Scientist: The target is a transcription factor zinc-finger domain-containing protein from unclassified Elusimicrobiota.
Target sequence: MAHCPKCRVIELEEFDSEKGIKLDQCPECGGRWFDMGELEKSSAHPEKVAQAKIDGPLRPRETDRNCPRCDRAMLNAGFISEFLRADLCQDGHGLWLDKHELHLVDKLLAE
Starting antibody, heavy then light variable domain, each numbered from its own first residue: VH: QVQLVQSGGGLVQPGGSLRVSCAASGFTITDHKLDWVRQAPGKGFEWVGRSRYIGDKWTTEYAASVRGRFTISRHTSEDLLYLELNTVKTEDTAVYFCARELRVPTELGLSTRGFDIWGQGTMVTVSS VL: DIQMTQSPSSVSASVGDRVIITCRASQGIEKFLAWYQQKPGRAPRLLIYDASTLQSGVPSRFSGRGSGTEFTLTINSLQPEDFATYYCQQDHRRPYTFGGGTKVEIK

Computed backbone of the complex, before any changes:
């Protein structure tokens, strides 16, 4: 059972994205969880996501937000850009983006 | 050199209160996740709760069986961890262990796996 | 909660024997599985984490395998000091849960 890292008690809901990929979203805050590989599949520019993985997390800080897959504290960091903040599972299960960050991701990865 | 040394414990009546203490040496408790785990006589283990220091504050988590009755606290400058047992029941009778989660490196940072250091255990007996 | 089922509950074996202990999780736990040794009156000792990684100082006769829901601990050549009770533990999700234990007795 996967809970929203931000809202804690709210269960994530699976939905079908426009690209046919099943993703997880919090119905309360609108943030989104991407399992390993799902951000690449959701993007017109998977090479930018791949480069971000090579570059590593930018200005990382451990937070009290837990990974919805393993319950371990995640690493808040810049991902793709210093201005795009994600919560990264330190065991590599995936990443979480707050609703506001999703709009930035859409811009950065649309082109 | 790295160790957890426990004290406290003993006999307590149902409904009563008791404190168990755990002293860390050779490491600083703010750098680790520290847990309480109990073992009823002749039985297996039950996780009780965890204390962790994240974002410049202490947070705690509890098993459902003890939530609302037990409190994990600490004295940070002395590297002491406490378990306060309140409103105790006979099923709380057990040896209580403090334990340190093993830190392991990962690609993105650090994670934890099991418990690498255990205290010697403290017997708590709840008897009417 | 994730239930951990251990088997056998006990085994009698001779020095030099190979002992295999099985641990099953009620749901997938990836590799988040630890093995402990506990002697009477003592705290447990971590033997293996991540299902198969030996903790420092643990003899190589101990090995672990598995992922998902099925895991084994193997003692390849039982020694007299291996008389103990062995426990598996999942640390995939809280609450962390333990198997019921396997008592290994030297015949």
């Amino acid at each position: 059972m996967a809970h929203c890292p931000k809202c804690r008690v709210i269960e994530l809901e699976e939905f079908d994205s426009e690209k046919g990929i099943k993703l997880d979203q919090c119905p309360e805050c609108g943030g989104r969880w991407f399992d390993m590989g799902e951000l690449e599949k959701s993007s017109a520019h998977p090479e930018k996501v791949a480069q971000a993985k090579i570059d590593g997390p930018l200005r990382p800080r451990e937070t009290d937000r837990n990974c919805p897959r393993c319950d371990r504290a995640m690493l808040n960091a810049g991902f793709i850009s210093e201005f795009l903040r994600a919560d990264l599972c330190q065991d590599g299960h995936g990443l979480w983006l707050d609703k506001h960050e999703l709009h930035l991701v859409d811009k950065l990865l649309a082109e | 050199q790295v160790q957890l040394v426990q004290s406290g414990g003993g006999l307590v009546q149902p409904g009563g209160s008791l404190r168990v203490s755990c002293a860390a040496s050779g490491f600083t408790i703010t750098d680790h996740k520290l847990d309480w785990v109990r073992q009823a006589p002749g039985k297996g283990f039950e996780w009780v709760g965890r204390s962790r220091y994240i974002g410049d504050k202490w947070t705690t988590e509890y098993a459902a069986s003890v939530r609302g009755r037990f409190t994990i606290s600490r004295h940070t400058s002395e590297d002491l961890l406490y378990l306060e047992l309140n409103t105790v029941k006979t099923e709380d009778t057990a040896v209580y262990f403090c334990a340190r989660e093993l830190r392991v490196p990962t690609e993105l940072g650090l994670s934890t796996r099991g418990f690498d250091i255990w205290g010697q255990g403290t017997m708590v007996t709840v008897s009417s | 909660d994730i239930q951990m089922t251990q088997s056998p509950s006990s085994v009698s074996a001779s020095v030099g024997d190979r002992v295999i202990i099985t641990c099953r999780a009620s749901q997938g736990i990836e590799k988040f599985l630890a093995w402990y040794q506990q002697k009477p009156g003592r705290a447990p000792r971590l033997l293996i984490y991540d299902a198969s990684t030996l903790q420092s100082g643990v003899p190589s006769r101990f090995s672990g395998r598995g992922s998902g829901t099925e895991f084994t601990l193997t003692i390849n050549s039982l020694q007299p000091e291996d008389f103990a009770t062995y426990y598996c533990q999942q640390d995939h999700r809280r609450p962390y849960t333990f198997g019921g234990g396997t008592k290994v007795e030297i015949k």
The structures are modelled, and every verdict on binding is a prediction drawn from how the modelled interface scores, not a measurement. The first design makes two heavy-chain changes, R52->Y and L108->G. How does it fare?

Colleague: It ranks far worse than the parent sequence, which stays in place. In the parent, heavy R52, in CDR-H2, uses its side chain to hydrogen-bond the target's N66. Heavy L108, in CDR-H3, packs against the target's P57 and Q90. The model can't place the variant reliably, so its new contacts can't be read. Glycine has no side chain to pack with, which may be part of the problem, but the two changes aren't separated.

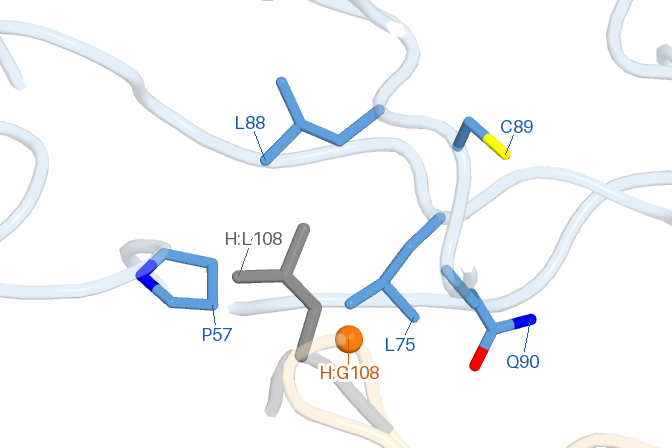
Close-up of heavy L108->G with the target's P57, L75, L88, C89 and Q90; the old side chain is gray, the new one orange and the target's residues blue. Dashes in these pictures mark polar contacts in a single prediction; only those that persist from model to model count as bonds in the text.

Scientist: Next, from the same parent sequence, heavy T106->E comes with light R93->N. What happens?

Colleague: This one also ranks far worse, and the parent sequence is kept. Heavy T106, in CDR-H3, hydrogen-bonds through its side chain to the backbone of the target's Q90. Light R93, in CDR-L3, reaches the backbone of the target's P68 and R69 in the same way and packs on D71. No dependable placement emerges for the variant. One plausible cost is at light 93, where asparagine is shorter than arginine and carries no positive charge to set beside the acidic D71.

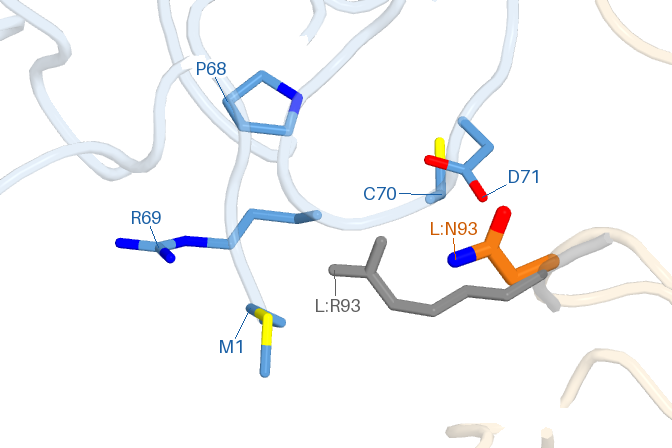
Close-up of light R93->N with the target's M1, P68, R69, C70 and D71.

Scientist: Now two light-chain changes together, E30->Y and H92->W. Where does that design land?

Colleague: Far worse than the parent sequence, so neither change is carried forward. Light E30, in CDR-L1, hydrogen-bonds to the target's H93 and packs on it. Light H92, in CDR-L3, hydrogen-bonds through its side chain to the backbone of the target's R69 and packs on C70. What replaces those contacts is unclear, because the modelled placement isn't trustworthy. Tryptophan is much bulkier than histidine, so crowding at light 92 is a reasonable guess.

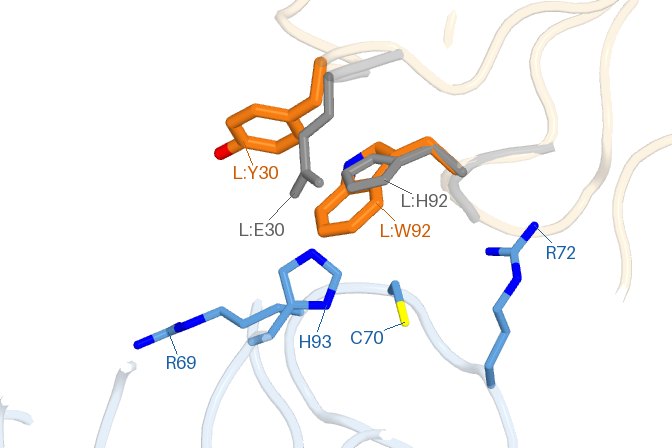
Close-up of light H92->W and E30->Y with the target's R69, C70, R72 and H93.

Scientist: The next design pairs heavy S111->K with light F32->W. How does it compare?

Colleague: It ranks far worse, and the parent sequence holds. Heavy S111, in CDR-H3, hydrogen-bonds to the target's R72 and D91. Light F32, in CDR-L1, lays an aromatic side chain against the target's C70, R72 and H93. The variant has no reliable modelled position. Lysine would bring a positive charge near the target's positive R72, a likely source of repulsion, though the larger ring at light 32 could matter as well.

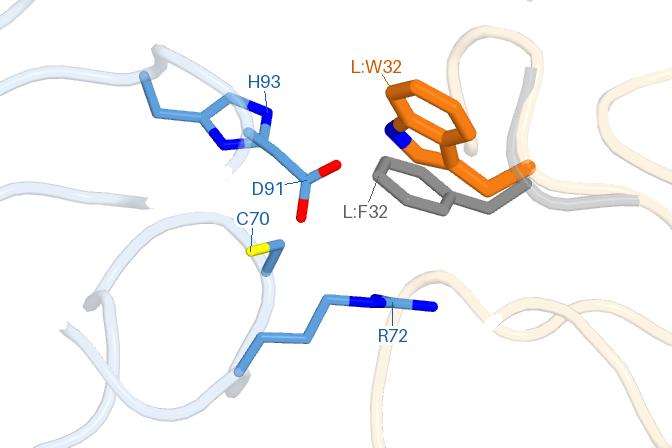
Close-up of light F32->W with the target's C70, R72, D91 and H93.

Scientist: Two CDR-H3 changes come next, heavy L108->H and R113->F. What is the prediction?

Colleague: Again far worse, with the parent sequence unchanged. L108 supplies the packing on the target's P57 and Q90. Heavy R113 forms a salt bridge with the target's D91, despite sitting close to the like-charged R72. The variant can't be placed with confidence. Phenylalanine has no charge with which to pair D91, so losing that salt bridge may contribute.

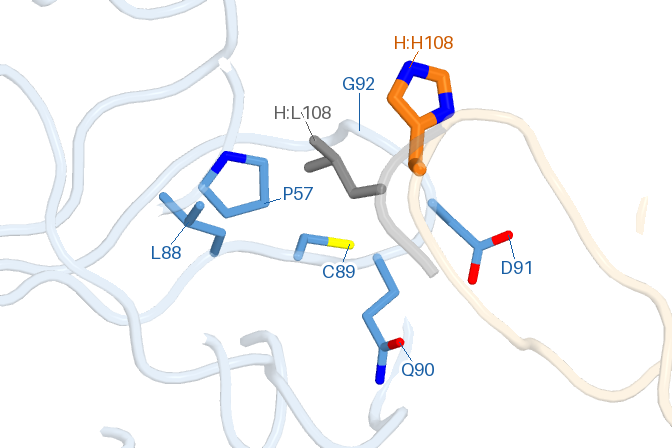
Close-up of heavy L108->H with the target's P57, L88, C89, Q90, D91 and G92.

Scientist: Consider heavy L108->A with light E30->K. Does the ranking move?

Colleague: It drops a long way, and the parent sequence remains the reference. The residues being replaced are the leucine that packs on the target's P57 and Q90 and the glutamate that hydrogen-bonds to and packs on the target's H93. The model gives no firm position for the new pair. Alanine is still nonpolar but much smaller than leucine, so it probably fills less of the space at 108.

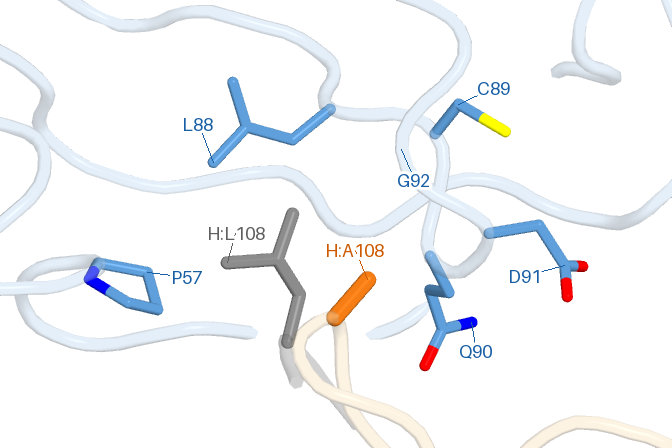
Close-up of heavy L108->A with the target's P57, L88, C89, Q90, D91 and G92.

Scientist: The next design carries heavy R52->H and light R94->N. What does the model say?

Colleague: It ranks far worse, so the parent sequence stays. This time the contacts can be read. H52 loses the hydrogen bond to the target's N66. Light R94, in CDR-L3, had packed on the target's D71 and used its side chain to hydrogen-bond that residue's backbone; N94 holds no lasting contact. Elsewhere, heavy I54 no longer packs on T63, the backbone hydrogen bond from heavy L110 to Q90 goes, and light D91 loses its salt bridge with R72. A new backbone hydrogen bond between heavy G55 and the target's E62 doesn't make up for this. Asparagine's shorter, uncharged side chain may suit the spot beside D71 poorly.

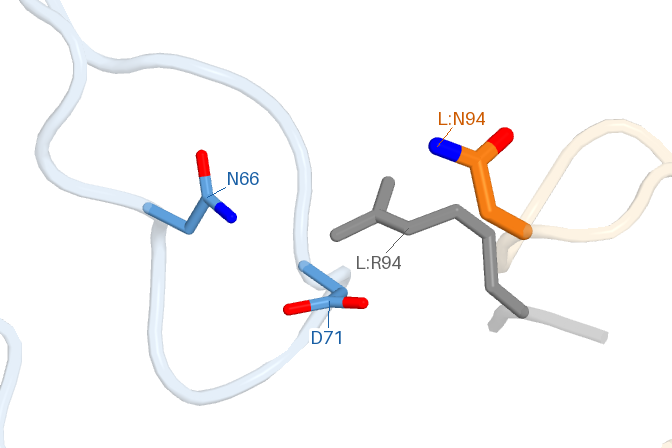
Close-up of light R94->N with the target's N66 and D71.

Scientist: Now heavy L108->I and light R93->K. How does this design rank?

Colleague: It ranks better, and both changes enter the parent sequence. I108 still packs on the target's Q90 but no longer on P57. K93 hydrogen-bonds through its side chain to the backbone of the target's M1 and P68, and packs on R69 and D71. Lysine keeps the positive charge near D71, which probably helps it stand in for arginine. How much each change adds is unknown.

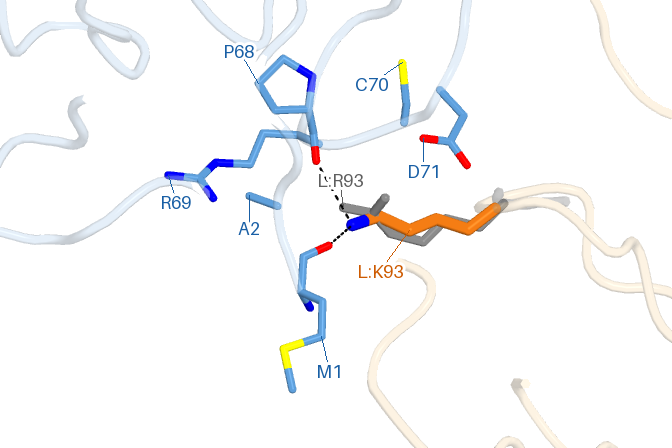
Close-up of light R93->K with the target's M1, A2, P68, R69, C70 and D71.

Scientist: From that new parent sequence, try heavy R52->S with light R94->P. What follows?

Colleague: The design ranks far worse, and neither change is kept. S52 makes no lasting contact, where R52 had bonded N66. Light R94 was hydrogen-bonding the target's D71 through both its backbone and its side chain; P94 only grazes D71. The backbone bond from heavy L110 to Q90 is lost too, as is light F32's packing on C70 and R72. There are small gains: G55 bonds E62, I108 packs on L88 and K93 packs on C70. Proline has neither the charge nor the polar side chain of arginine, a likely handicap next to D71.

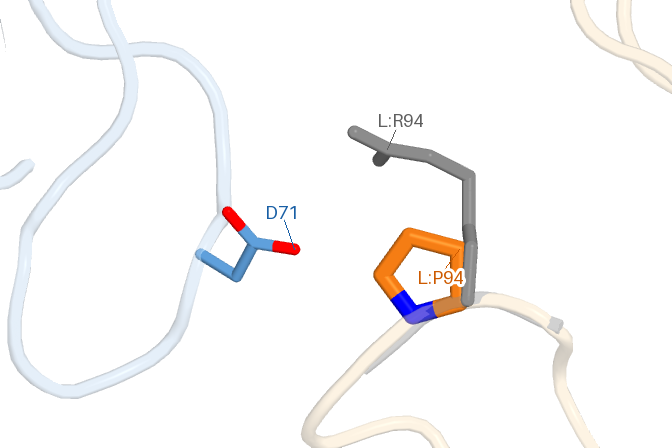
Close-up of light R94->P with the target's D71, the old binder laid onto the new pose.

Scientist: Two more CDR-H3 changes, heavy L110->I and T112->V. Where do they leave the design?

Colleague: Better than the parent sequence, so both are carried forward. I110 keeps its backbone hydrogen bond to the target's Q90. V112 keeps its backbone bond to R72 and now packs on that residue as well. Nearby, I108 gains packing on P57 and L75, and heavy R52 adds a side-chain hydrogen bond to the backbone of D64. Both new side chains are nonpolar, which may favor the closer packing here, but the pair can't be split.

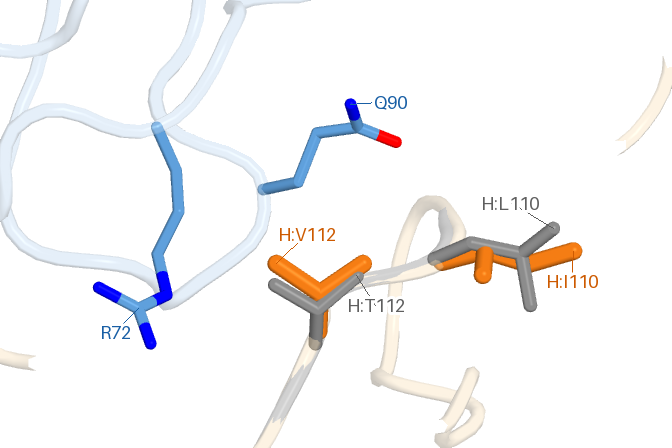
Close-up of heavy L110->I and T112->V with the target's R72 and Q90.

Scientist: With those in place, how about heavy S111->N and light F32->E?

Colleague: That ranks far worse, and the parent sequence stands. S111 bonds the target's R72 and D91, while F32 packs on C70, R72 and H93. The variant's placement is too uncertain to show what replaces them. Glutamate has no aromatic ring, so the packing at light 32 is probably hard to recover.

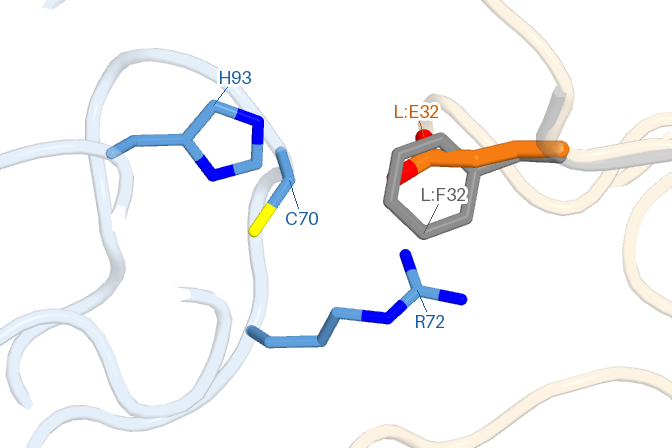
Close-up of light F32->E with the target's C70, R72 and H93.

Scientist: Next come heavy K33->T and T106->I. What is the outcome?

Colleague: Far worse; the parent sequence is retained. Heavy K33, in CDR-H1, forms a salt bridge with the target's E62. T106 packs on Q90 and hydrogen-bonds its backbone. No settled position is predicted for the variant. Isoleucine's side chain can't form a hydrogen bond, so the link to Q90's backbone is a likely loss.

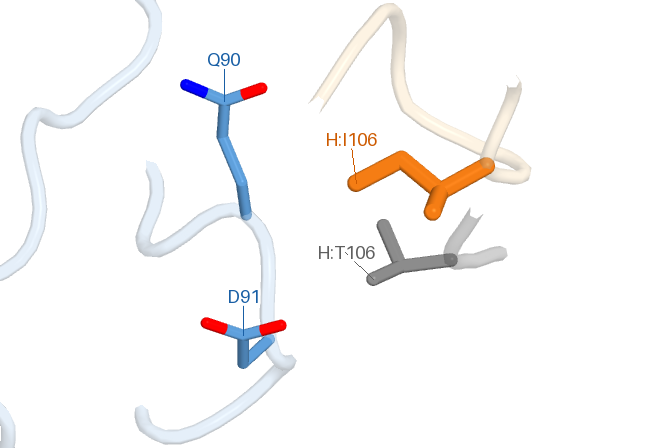
Close-up of heavy T106->I with the target's Q90 and D91.

Scientist: Then heavy I54->S and V112->Q. Does this pair shift anything?

Colleague: It ranks about the same, so the parent sequence isn't replaced. Heavy I54, in CDR-H2, packs on the target's E62, T63 and D64; S54 keeps the last two and hydrogen-bonds to E62. Q112 retains the backbone bond to R72 but not the packing, and I108 loses P57 and L75. The polar contact from serine may offset some of the lost packing.

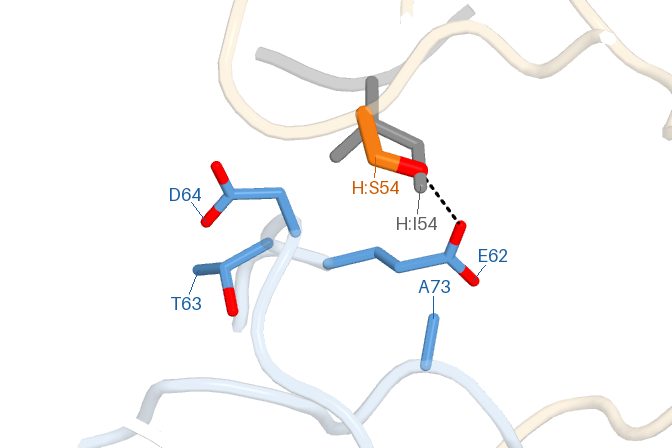
Close-up of heavy I54->S with the target's E62, T63, D64 and A73.

Scientist: Now heavy R52->H together with light F32->Y. How does it do?

Colleague: It ranks better, and both changes join the parent sequence. Y32 still packs on the target's C70, R72 and H93, and adds a hydrogen bond to D91. H52 gives up the bonds to N66 and D64's backbone, but also removes a positive charge close to the target's R8. Heavy I54 gains packing on A73 and heavy D56 pairs with R61, while K33's salt bridge with E62 and S111's bond to R72 disappear. Tyrosine keeps the aromatic ring and adds a polar hydroxyl, which plausibly suits this site.

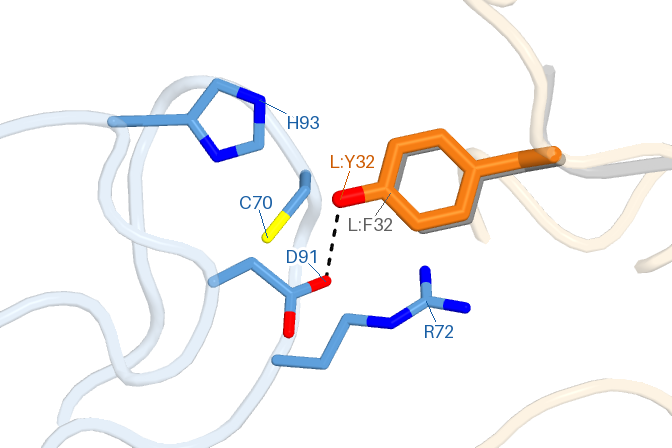
Close-up of light F32->Y with the target's C70, R72, D91 and H93.

Scientist: On that parent sequence, what do heavy D56->Y and K57->S do?

Colleague: They send the ranking far down, and neither is kept. D56, in CDR-H2, forms a salt bridge with the target's R61, whereas neighboring K57 only just reaches D64. In the variant the antibody sits differently on the target, neither new residue holds a contact, and I54 loses A73. Tyrosine carries no negative charge to pair with R61, a probable part of the cost.

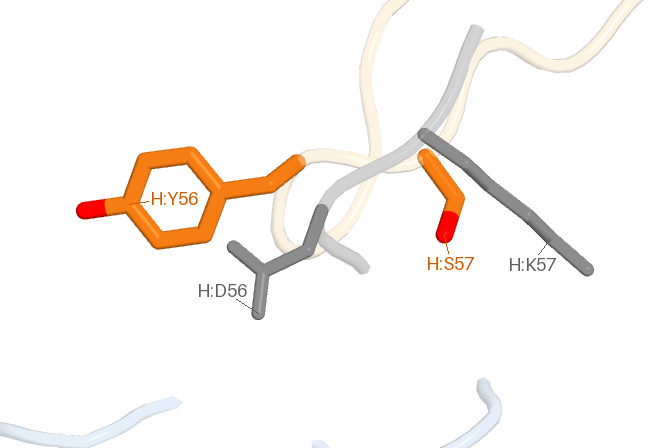
Close-up of heavy D56->Y and K57->S, the old binder laid onto the new pose, with no target residue close enough to be drawn.

Scientist: And heavy D56->N with light R94->N?

Colleague: Also far worse, leaving the parent sequence as it was. N56 has no lasting contact. N94 keeps its backbone bond to the target's D71 but loses the side-chain bond and the packing. I54 lets go of T63 and A73, and light H92 loses a backbone bond to R72. K33 regains E62 and S111 regains R72, yet the ranking still falls. Asparagine is neutral, so it can't replace aspartate's charge opposite R61.

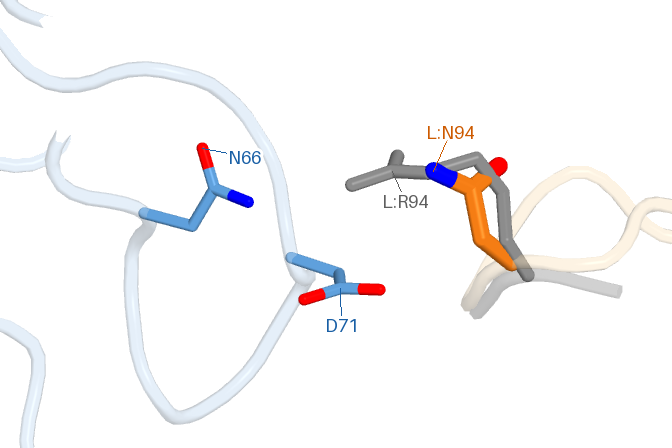
Close-up of light R94->N with the target's N66 and D71.

Scientist: Which design is the overall best, then?

Colleague: The parent sequence left standing, which is predicted to rank far better than the start. It carries heavy R52->H, L108->I, L110->I and T112->V, with light F32->Y and R93->K.
Best design, heavy then light: VH: QVQLVQSGGGLVQPGGSLRVSCAASGFTITDHKLDWVRQAPGKGFEWVGRSHYIGDKWTTEYAASVRGRFTISRHTSEDLLYLELNTVKTEDTAVYFCARELRVPTEIGISVRGFDIWGQGTMVTVSS VL: DIQMTQSPSSVSASVGDRVIITCRASQGIEKYLAWYQQKPGRAPRLLIYDASTLQSGVPSRFSGRGSGTEFTLTINSLQPEDFATYYCQQDHKRPYTFGGGTKVEIK

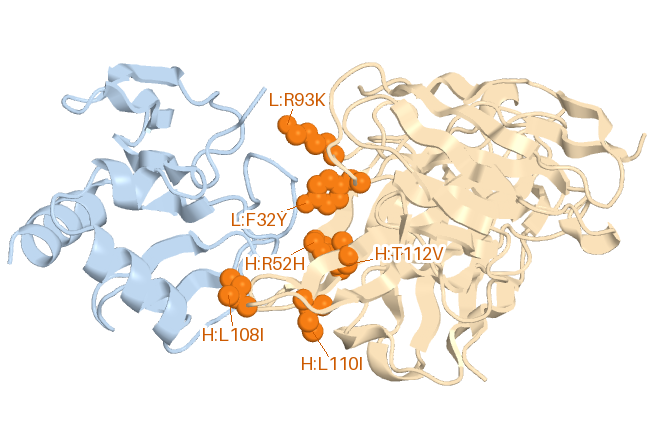
The whole final complex, target pale blue and binder pale orange, with the side chains that differ from the start as orange spheres.

Scientist: What does this target want from a binder?

Colleague: The predictions favor a branched, nonpolar side chain at heavy 108, against P57, L75, L88 and Q90; glycine, alanine and histidine all appear in failing pairs. They favor threonine at heavy 106, serine at 111 and arginine at 113, facing Q90, R72 and D91. Valine at 112 looks useful but not essential, since glutamine appears in a design that ranks level.

On the light chain, they favor a tyrosine or phenylalanine at 32, not tryptophan or glutamate, with glutamate at 30 and histidine at 92. A positive side chain suits 93 and 94, around D71. Heavy D56 looks worth keeping for R61.

Heavy 54 tolerates serine. Heavy 52 is less clear: histidine appears in both a failing and an improving pair, so arginine isn't strictly needed. Heavy K33 is uncertain too, because the best design lacks its salt bridge.

What to avoid is lost packing at 108, extra positive charge at 111, and lost charge at heavy 56 or light 94. Every change was tried in a pair, so these are leanings about single positions, not proof.